A binder for this site on bacterial arginine–tRNA ligase has to cover a chemically mixed surface, where aromatic and aliphatic side chains lie among charged groups and loop backbone. It must shield the nonpolar parts from water while offering partners to the polar groups it buries. All structures and binding effects described here are predicted by computation, and none has been measured.

The target sequence is: MPFGIGAVKYADLSKNRTTDYIFDWDNMLALEGNTAPYMQYAYTRVASIFKRAGIEENSLIGDLQLVDDREKALATRLLQFEETLYAVAREGTPHTMCSYLYDVAGLFSGFYENCPILNHDDQAIRNSRLQLAALTARTLKQGLDTLGIETVERM

The starting design, an 88-residue minibinder with four helices, is: MTIFELYLLTKKKSEEERREIFRSLANHPRWGGRAKKIFERQVEIYEEFVEENENRDEDGKAAAEVGREMIEFFKEVIEVLEEEEEAQ

The two are predicted to dock like this:
Amino acid sequence: MPFGIGAVKYADLSKNRTTDYIFDWDNMLALEGNTAPYMQYAYTRVASIFKRAGIEENSLIGDLQLVDDREKALATRLLQFEETLYAVAREGTPHTMCSYLYDVAGLFSGFYENCPILNHDDQAIRNSRLQLAALTARTLKQGLDTLGIETVERM
Amino acid sequence: MTIFELYLLTKKKSEEERREIFRSLANHPRWGGRAKKIFERQVEIYEEFVEENENRDEDGKAAAEVGREMIEFFKEVIEVLEEEEEAQ
Repeated sequence: MPFGIGAVKYADLSKNRTTDYIFDWDNMLALEGNTAPYMQYAYTRVASIFKRAGIEENSLIGDLQLVDDREKALATRLLQFEETLYAVAREGTPHTMCSYLYDVAGLFSGFYENCPILNHDDQAIRNSRLQLAALTARTLKQGLDTLGIETVERM
Repeated sequence: MTIFELYLLTKKKSEEERREIFRSLANHPRWGGRAKKIFERQVEIYEEFVEENENRDEDGKAAAEVGREMIEFFKEVIEVLEEEEEAQ
């Protein structure tokens, strides 16, 4: 596991001072110029869905019900996150994570535009699509955190 | 943490607490002289996002509202950076 991710989460829980944020600025801003807007768009869209639904991303329970090919394609790519992370950690190849996140963001865009989430009549499918959106956002966050840590470590 | 997470974390804080955090950026040994341009680019990105989404449908309106909240956040950071620059 990349060293900085655990430290960032711990520091976030204890932050009360300016020096606590100096580490976070490095990690967060190291990707200046390297992060494509589409990743930010995906994360923002997911946040807006949960805000409109009035529920928290971590409150969803249940199995996925993948009824559309775009749901299946997105879910399949998401399952490859740990494999991608392991390759990045072992080989030091951040471009592998970048390509992965690009693919995930594109598949999410297709899902978002073609698979109604909150307007779907079937509650089980609605819940499944909400879970898929939340997983996408978590995956993008973890991947971006990894890229931020890798970039800082190479400075 | 992502920039979006920073927004979420800081919006729960008082204005004084937020401004202290943003001043730490102005004094950052690596980013202090470069930060304003970074956040100005973020404003541009989210202005484009809002334009693309606000007239699509109800999902687009909701996304645009979040985008506008992000723009307000970025502008607050820029304001603090400009104040610190003028104080020097």

Each candidate is made from the working design, the best so far, and compared with it. The first carries Asn53Asp in helix 3, where the asparagine only grazes target Arg45. It is a better predicted binder and becomes the working design. Asp53 forms a salt bridge with that arginine, and both packs against and hydrogen-bonds to target Tyr41. Adding a complementary charge with almost no change in size probably explains the gain.

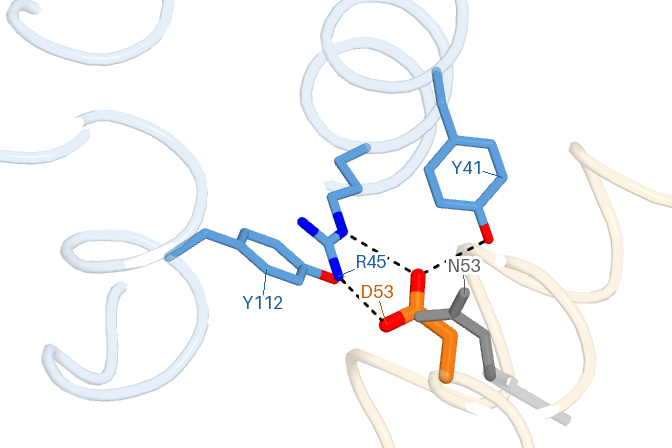
Asn53Asp is shown with target Tyr41, Arg45 and Tyr112, with the old side chain gray, the new one orange and target residues blue. Dashes in these pictures mark polar contacts in a single prediction; the text follows the consensus of the predictions, so the two can differ.

Gly67Trp replaces a helix 4 glycine that lies just within reach of target Tyr41 and Thr44. The result is a far poorer predicted binder and is discarded. No reliable bound arrangement emerges, which suggests that there is no room here for an indole ring.

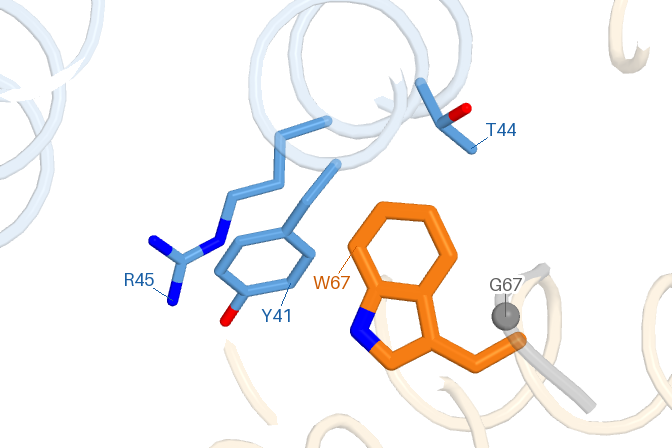
Gly67Trp is shown beside target Tyr41, Thr44 and Arg45.

The next candidate combines Lys13Asn, Phe49Val and Arg56Lys. Loop residue Lys13 skims target Asp12 and Tyr21; in helix 3, Phe49 rests on target Tyr38 and Tyr41, while Arg56 meets target Tyr112 and Glu113, hydrogen-bonding to the former. This is a poorer predicted binder and is set aside. Asn13 has no steady partner, Val49 keeps only target Tyr41, and Lys56 leaves target Tyr112 while bonding to the neighboring Glu113 backbone. Reduced aromatic packing is a plausible cause, though no mutation is isolated.

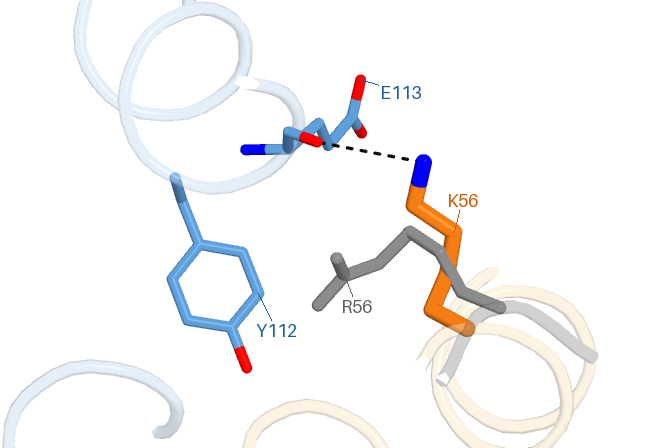
Arg56Lys is shown with target Tyr112 and Glu113.

Lys13Arg, Leu25Phe and Glu58Asp alter the same loop lysine, a helix 2 leucine lying against target Trp25, and a helix 4 glutamate at the fringe of target Arg52. Together they make a poorer predicted binder, and none is kept. Arg13 and Asp58 make only marginal contact, and Phe25 still meets the tryptophan. The binder shifts, however, and its Leu6 loses target Trp25 and Met28, perhaps to accommodate the larger ring.

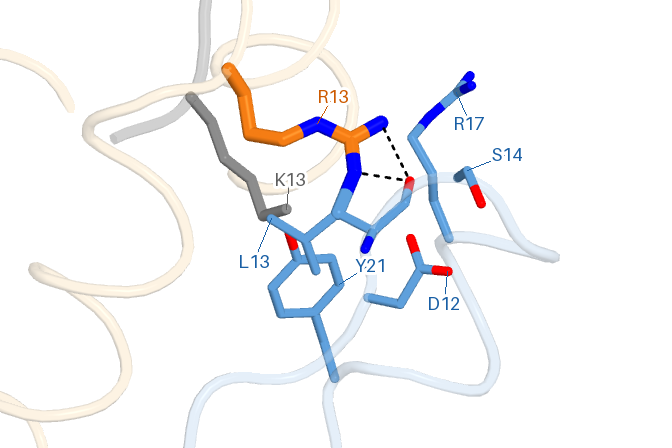
Lys13Arg is shown near target Asp12, Leu13 and Tyr21.

Another candidate joins Phe4Tyr and Ala63Met to Leu25Phe, again replacing the leucine against target Trp25. Phe4 in helix 1 touches target Tyr43 and Ala47 and bonds through its backbone to target Gln40; Ala63 in helix 4 abuts target Arg45. The candidate is dropped as a poorer predicted binder. In a shifted complex, Tyr4 meets target Thr44 and Ala47, Phe25 has no steady contact, and Met63 spreads over target Tyr41, Thr44 and Arg45. Added bulk may displace the binder, but the individual effects cannot be separated.

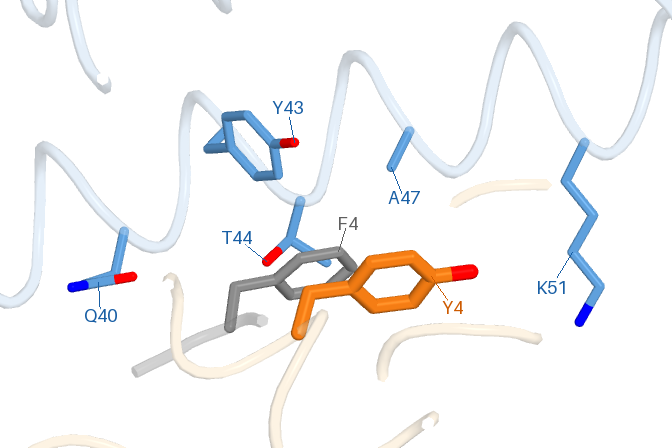
Phe4Tyr is shown with target Gln40, Tyr43, Thr44 and Ala47.

Ile45Tyr changes a helix 3 residue that sits against target Asn34 and Pro37. A better predicted binder results, and the mutation is carried forward. Tyr45 keeps the proline and reaches target Tyr38. A flat ring probably covers this proline and aromatic patch better than a branched side chain, outweighing a few contacts lost elsewhere.

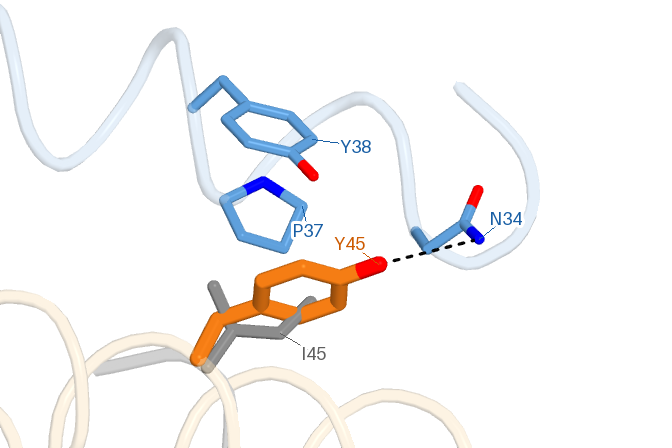
Ile45Tyr is shown with target Asn34, Pro37 and Tyr38.

Further along helix 3, Val50Arg replaces a valine that brushes target Tyr41. The candidate is a comparable predicted binder, so the valine stays. Arginine makes the same glancing contact, suggesting that this position contributes little to the interface.

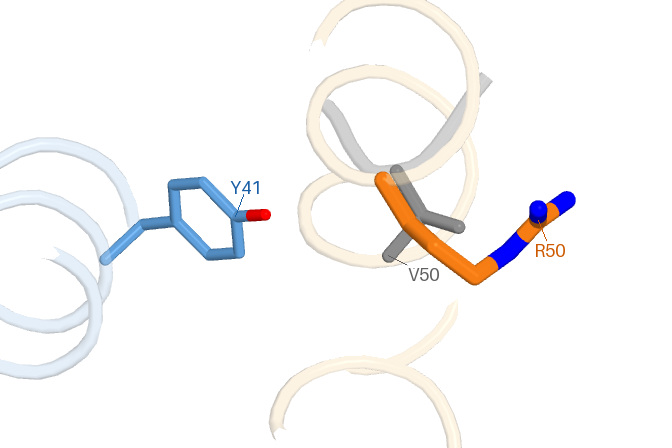
Val50Arg is shown beside target Tyr41.

Ala63Met is now tried alone, at the alanine that abuts target Arg45. It gives a far poorer predicted binder and is not retained. Methionine still touches the arginine, but binder Tyr46 loses its hydrogen bonds to the backbone of target Gln40 and Tyr41. A small residue at position 63 seems to let the helices seat closely.

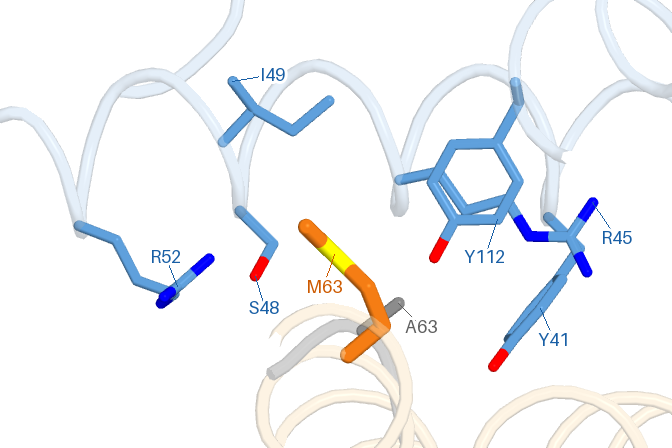
Ala63Met is shown among target Tyr41, Arg45, Ser48 and Arg52.

Phe4Tyr and Phe49Tyr each add a hydroxyl, the first to a ring against target Tyr43 and Ala47, the second to one against target Pro37, Tyr38 and Tyr41. The pair yields a better predicted binder, and both enter the working design. Each ring keeps its partners, so local contacts do not explain the gain. Farther away, binder Asp59 exchanges a salt bridge with target Arg52 for contacts with target Tyr112 and the Ile117 backbone, which may reflect better seating of helix 4.

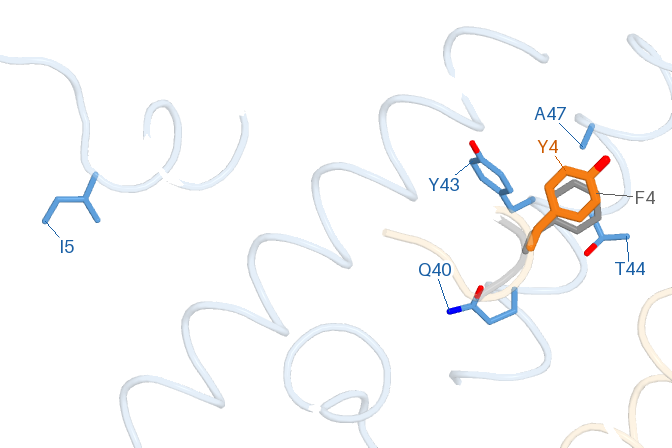
Phe4Tyr is shown among target Ile5, Gln40, Tyr43, Thr44 and Ala47.

Asp59Ile replaces that helix 4 aspartate, which nestles among target Ile49, Tyr112, Ile117 and Leu118 and hydrogen-bonds to the backbone of the last two. This candidate is a far poorer predicted binder, and aspartate remains. The complex can no longer be modelled with confidence. Although the surrounding side chains are largely hydrophobic, the loop backbone probably needs a polar partner, which isoleucine cannot supply.

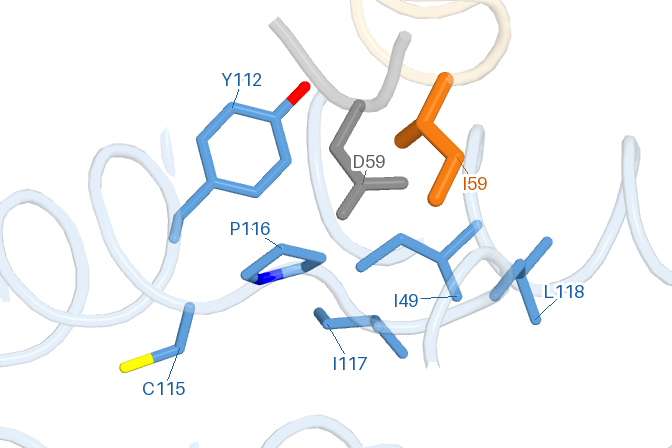
Asp59Ile is shown with target Ile49, Tyr112, Ile117 and Leu118.

Tyr4Phe, Tyr45Asp and Asp53Ser come as a set. Beforehand, Tyr4 touches target Tyr43 and Ala47, Tyr45 covers target Pro37, and Asp53 engages target Tyr41 and Arg45. The set is rejected as a far poorer predicted binder. Phe4 keeps its neighbors and adds target Thr44, and Asp45 still meets the proline while its backbone bonds to target Tyr41, but Ser53 has no steady contact. Losing the salt bridge and the ring at position 45 may both matter, consistent with the earlier single mutations.

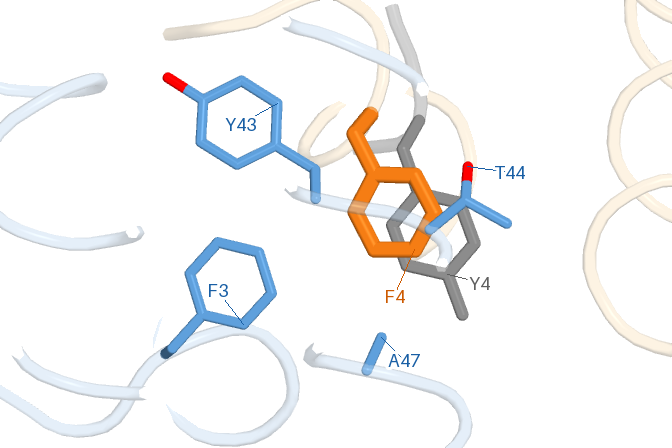
Tyr4Phe is shown with target Phe3, Tyr43, Thr44 and Ala47.

Leu25Gln, Phe39Met and Lys61Met change the leucine against target Trp25, a helix 3 ring that skirts target Trp25 and Leu29, and a helix 4 lysine that scarcely reaches target Arg52. The outcome is neither a better nor a poorer predicted binder, and the working design stands. Gln25 makes only faint contact, Met39 settles against the tryptophan, and Met61 stays peripheral. Packing gained at position 39 may offset that lost at 25.

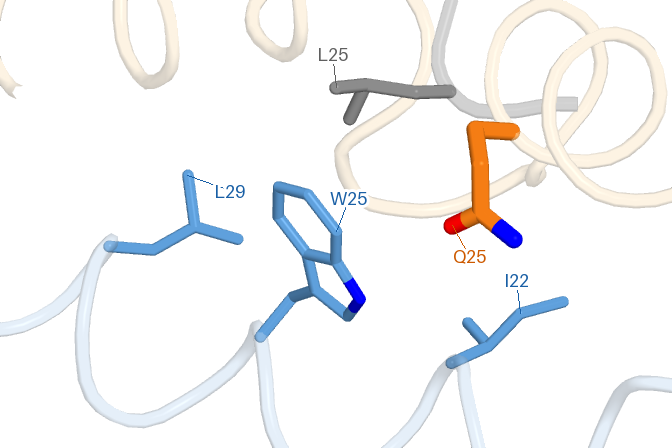
Leu25Gln is shown with target Ile22, Trp25 and Leu29.

Tyr46Phe removes the hydroxyl from a helix 3 residue that packs against target Gln40, Tyr41 and Thr44, hydrogen-bonding to the threonine and to the backbone of the other two. It makes a poorer predicted binder, so tyrosine stays in the working design. Phe46 lies against target Pro37, Gln40 and Tyr41 without those bonds, a loss that apparently goes uncompensated in this sequence.

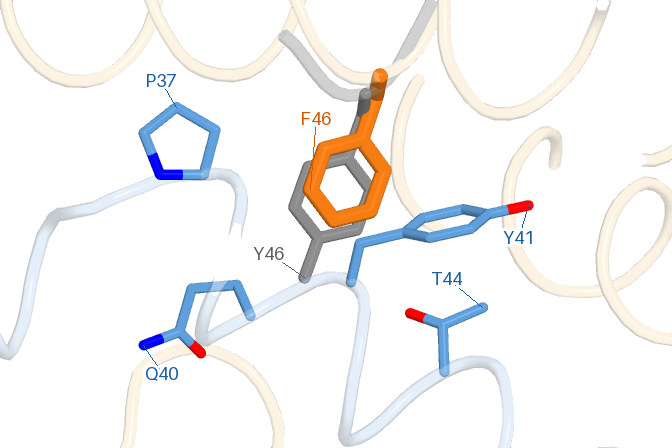
Tyr46Phe is shown with target Pro37, Gln40, Tyr41 and Thr44.

Tyr49Phe takes the hydroxyl from the ring against target Pro37, Tyr38 and Tyr41. The reversion is a far poorer predicted binder and is discarded. Phe49 keeps the same partners, while binder Asp59 leaves target Tyr112 and returns to target Arg52. This points to Tyr49 as an important part of the earlier paired gain, although its direct contacts do not reveal why.

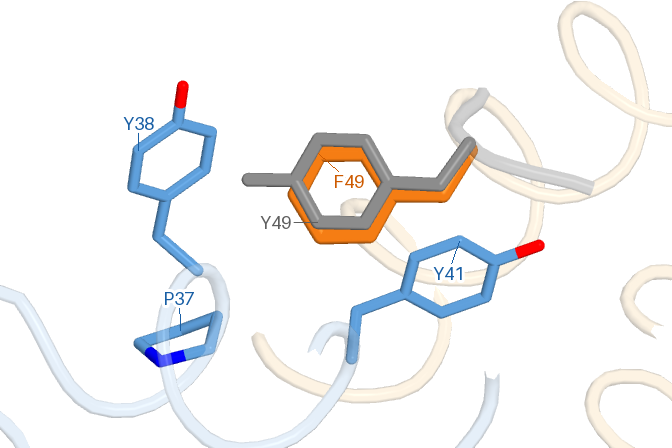
Tyr49Phe is shown with target Pro37, Tyr38 and Tyr41.

Ile3Phe and Gln42Asn alter a helix 1 residue that contacts target Gln40 and a helix 3 residue resting on target Pro37. They give an essentially equivalent predicted binder and are not adopted. Phe3 additionally reaches target Met28, Leu29 and Thr35, and Asn42 adds a hydrogen bond to that threonine's backbone. Why these extra contacts bring no benefit is unclear.

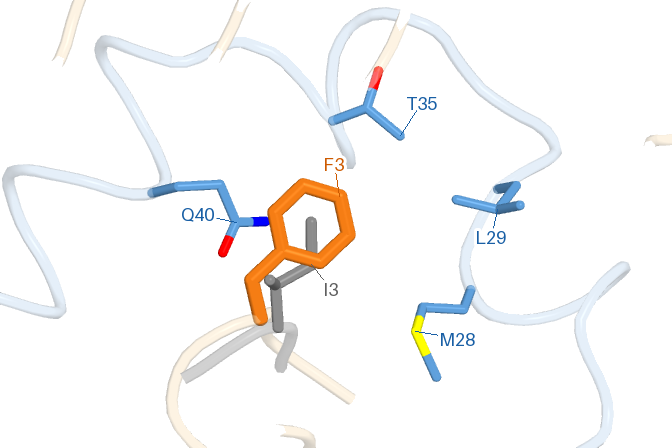
Ile3Phe is shown with target Met28, Leu29, Thr35 and Gln40.

Leu9Lys is combined with Gln42Asn and Tyr46Phe. Leu9 in helix 1 touches target Tyr21, Gln42 rests on target Pro37, and Tyr46 bonds to target Gln40, Tyr41 and Thr44. This candidate is a better predicted binder, and all three mutations are kept. Lys9 lies against target Phe23, Asn42 bonds to the target Thr35 backbone, and Phe46 preserves the tyrosine's packing. Binder Ile3 also gains a backbone-to-backbone hydrogen bond with target Asn34. Since Tyr46Phe alone is unfavorable, its effect or its compensation seems to depend on the accompanying changes, and no single mutation can be credited.

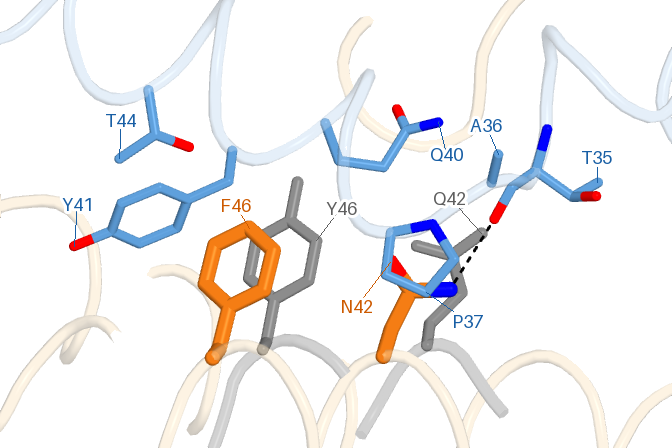
Tyr46Phe and Gln42Asn are shown with target Thr35, Pro37, Gln40, Tyr41 and Thr44.

This last candidate is the best overall and a far better predicted binder than the start, with a confidently modelled interface. It carries Phe4Tyr, Leu9Lys, Gln42Asn, Ile45Tyr, Tyr46Phe, Phe49Tyr and Asn53Asp.

Its sequence is: MTIYELYLKTKKKSEEERREIFRSLANHPRWGGRAKKIFERNVEYFEEYVEEDENRDEDGKAAAEVGREMIEFFKEVIEVLEEEEEAQ

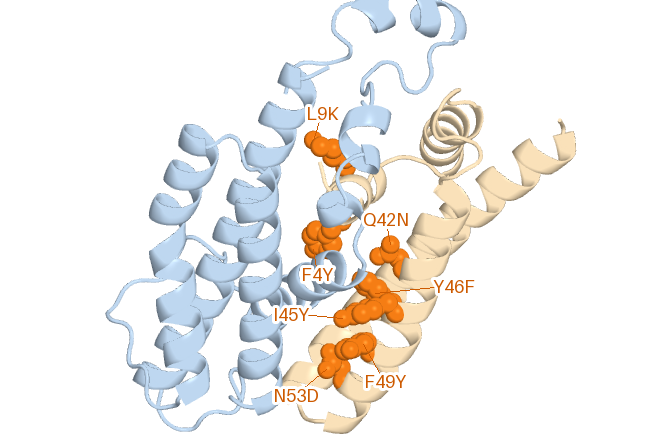
The final complex is shown with the target pale blue, the binder pale orange and side chains that differ from the start as orange spheres.

Against this target, the predictions favor an aromatic face on binder helix 3, with tyrosines at 45 and 49 over the patch formed by target Pro37, Tyr38 and Tyr41. Position 46 holds a ring too, with phenylalanine favored only alongside Lys9 and Asn42. Aspartate is preferred at 53, opposite target Arg45, and at 59, against the backbone of target Ile117 and Leu118. Binder Leu6, Ile21, Leu25 and Trp31 supply nonpolar cover around target Trp25, though none is tested alone. The predictions disfavor bulky replacements for Ala63 and Gly67, isoleucine at 59, and loss of the Tyr49 hydroxyl.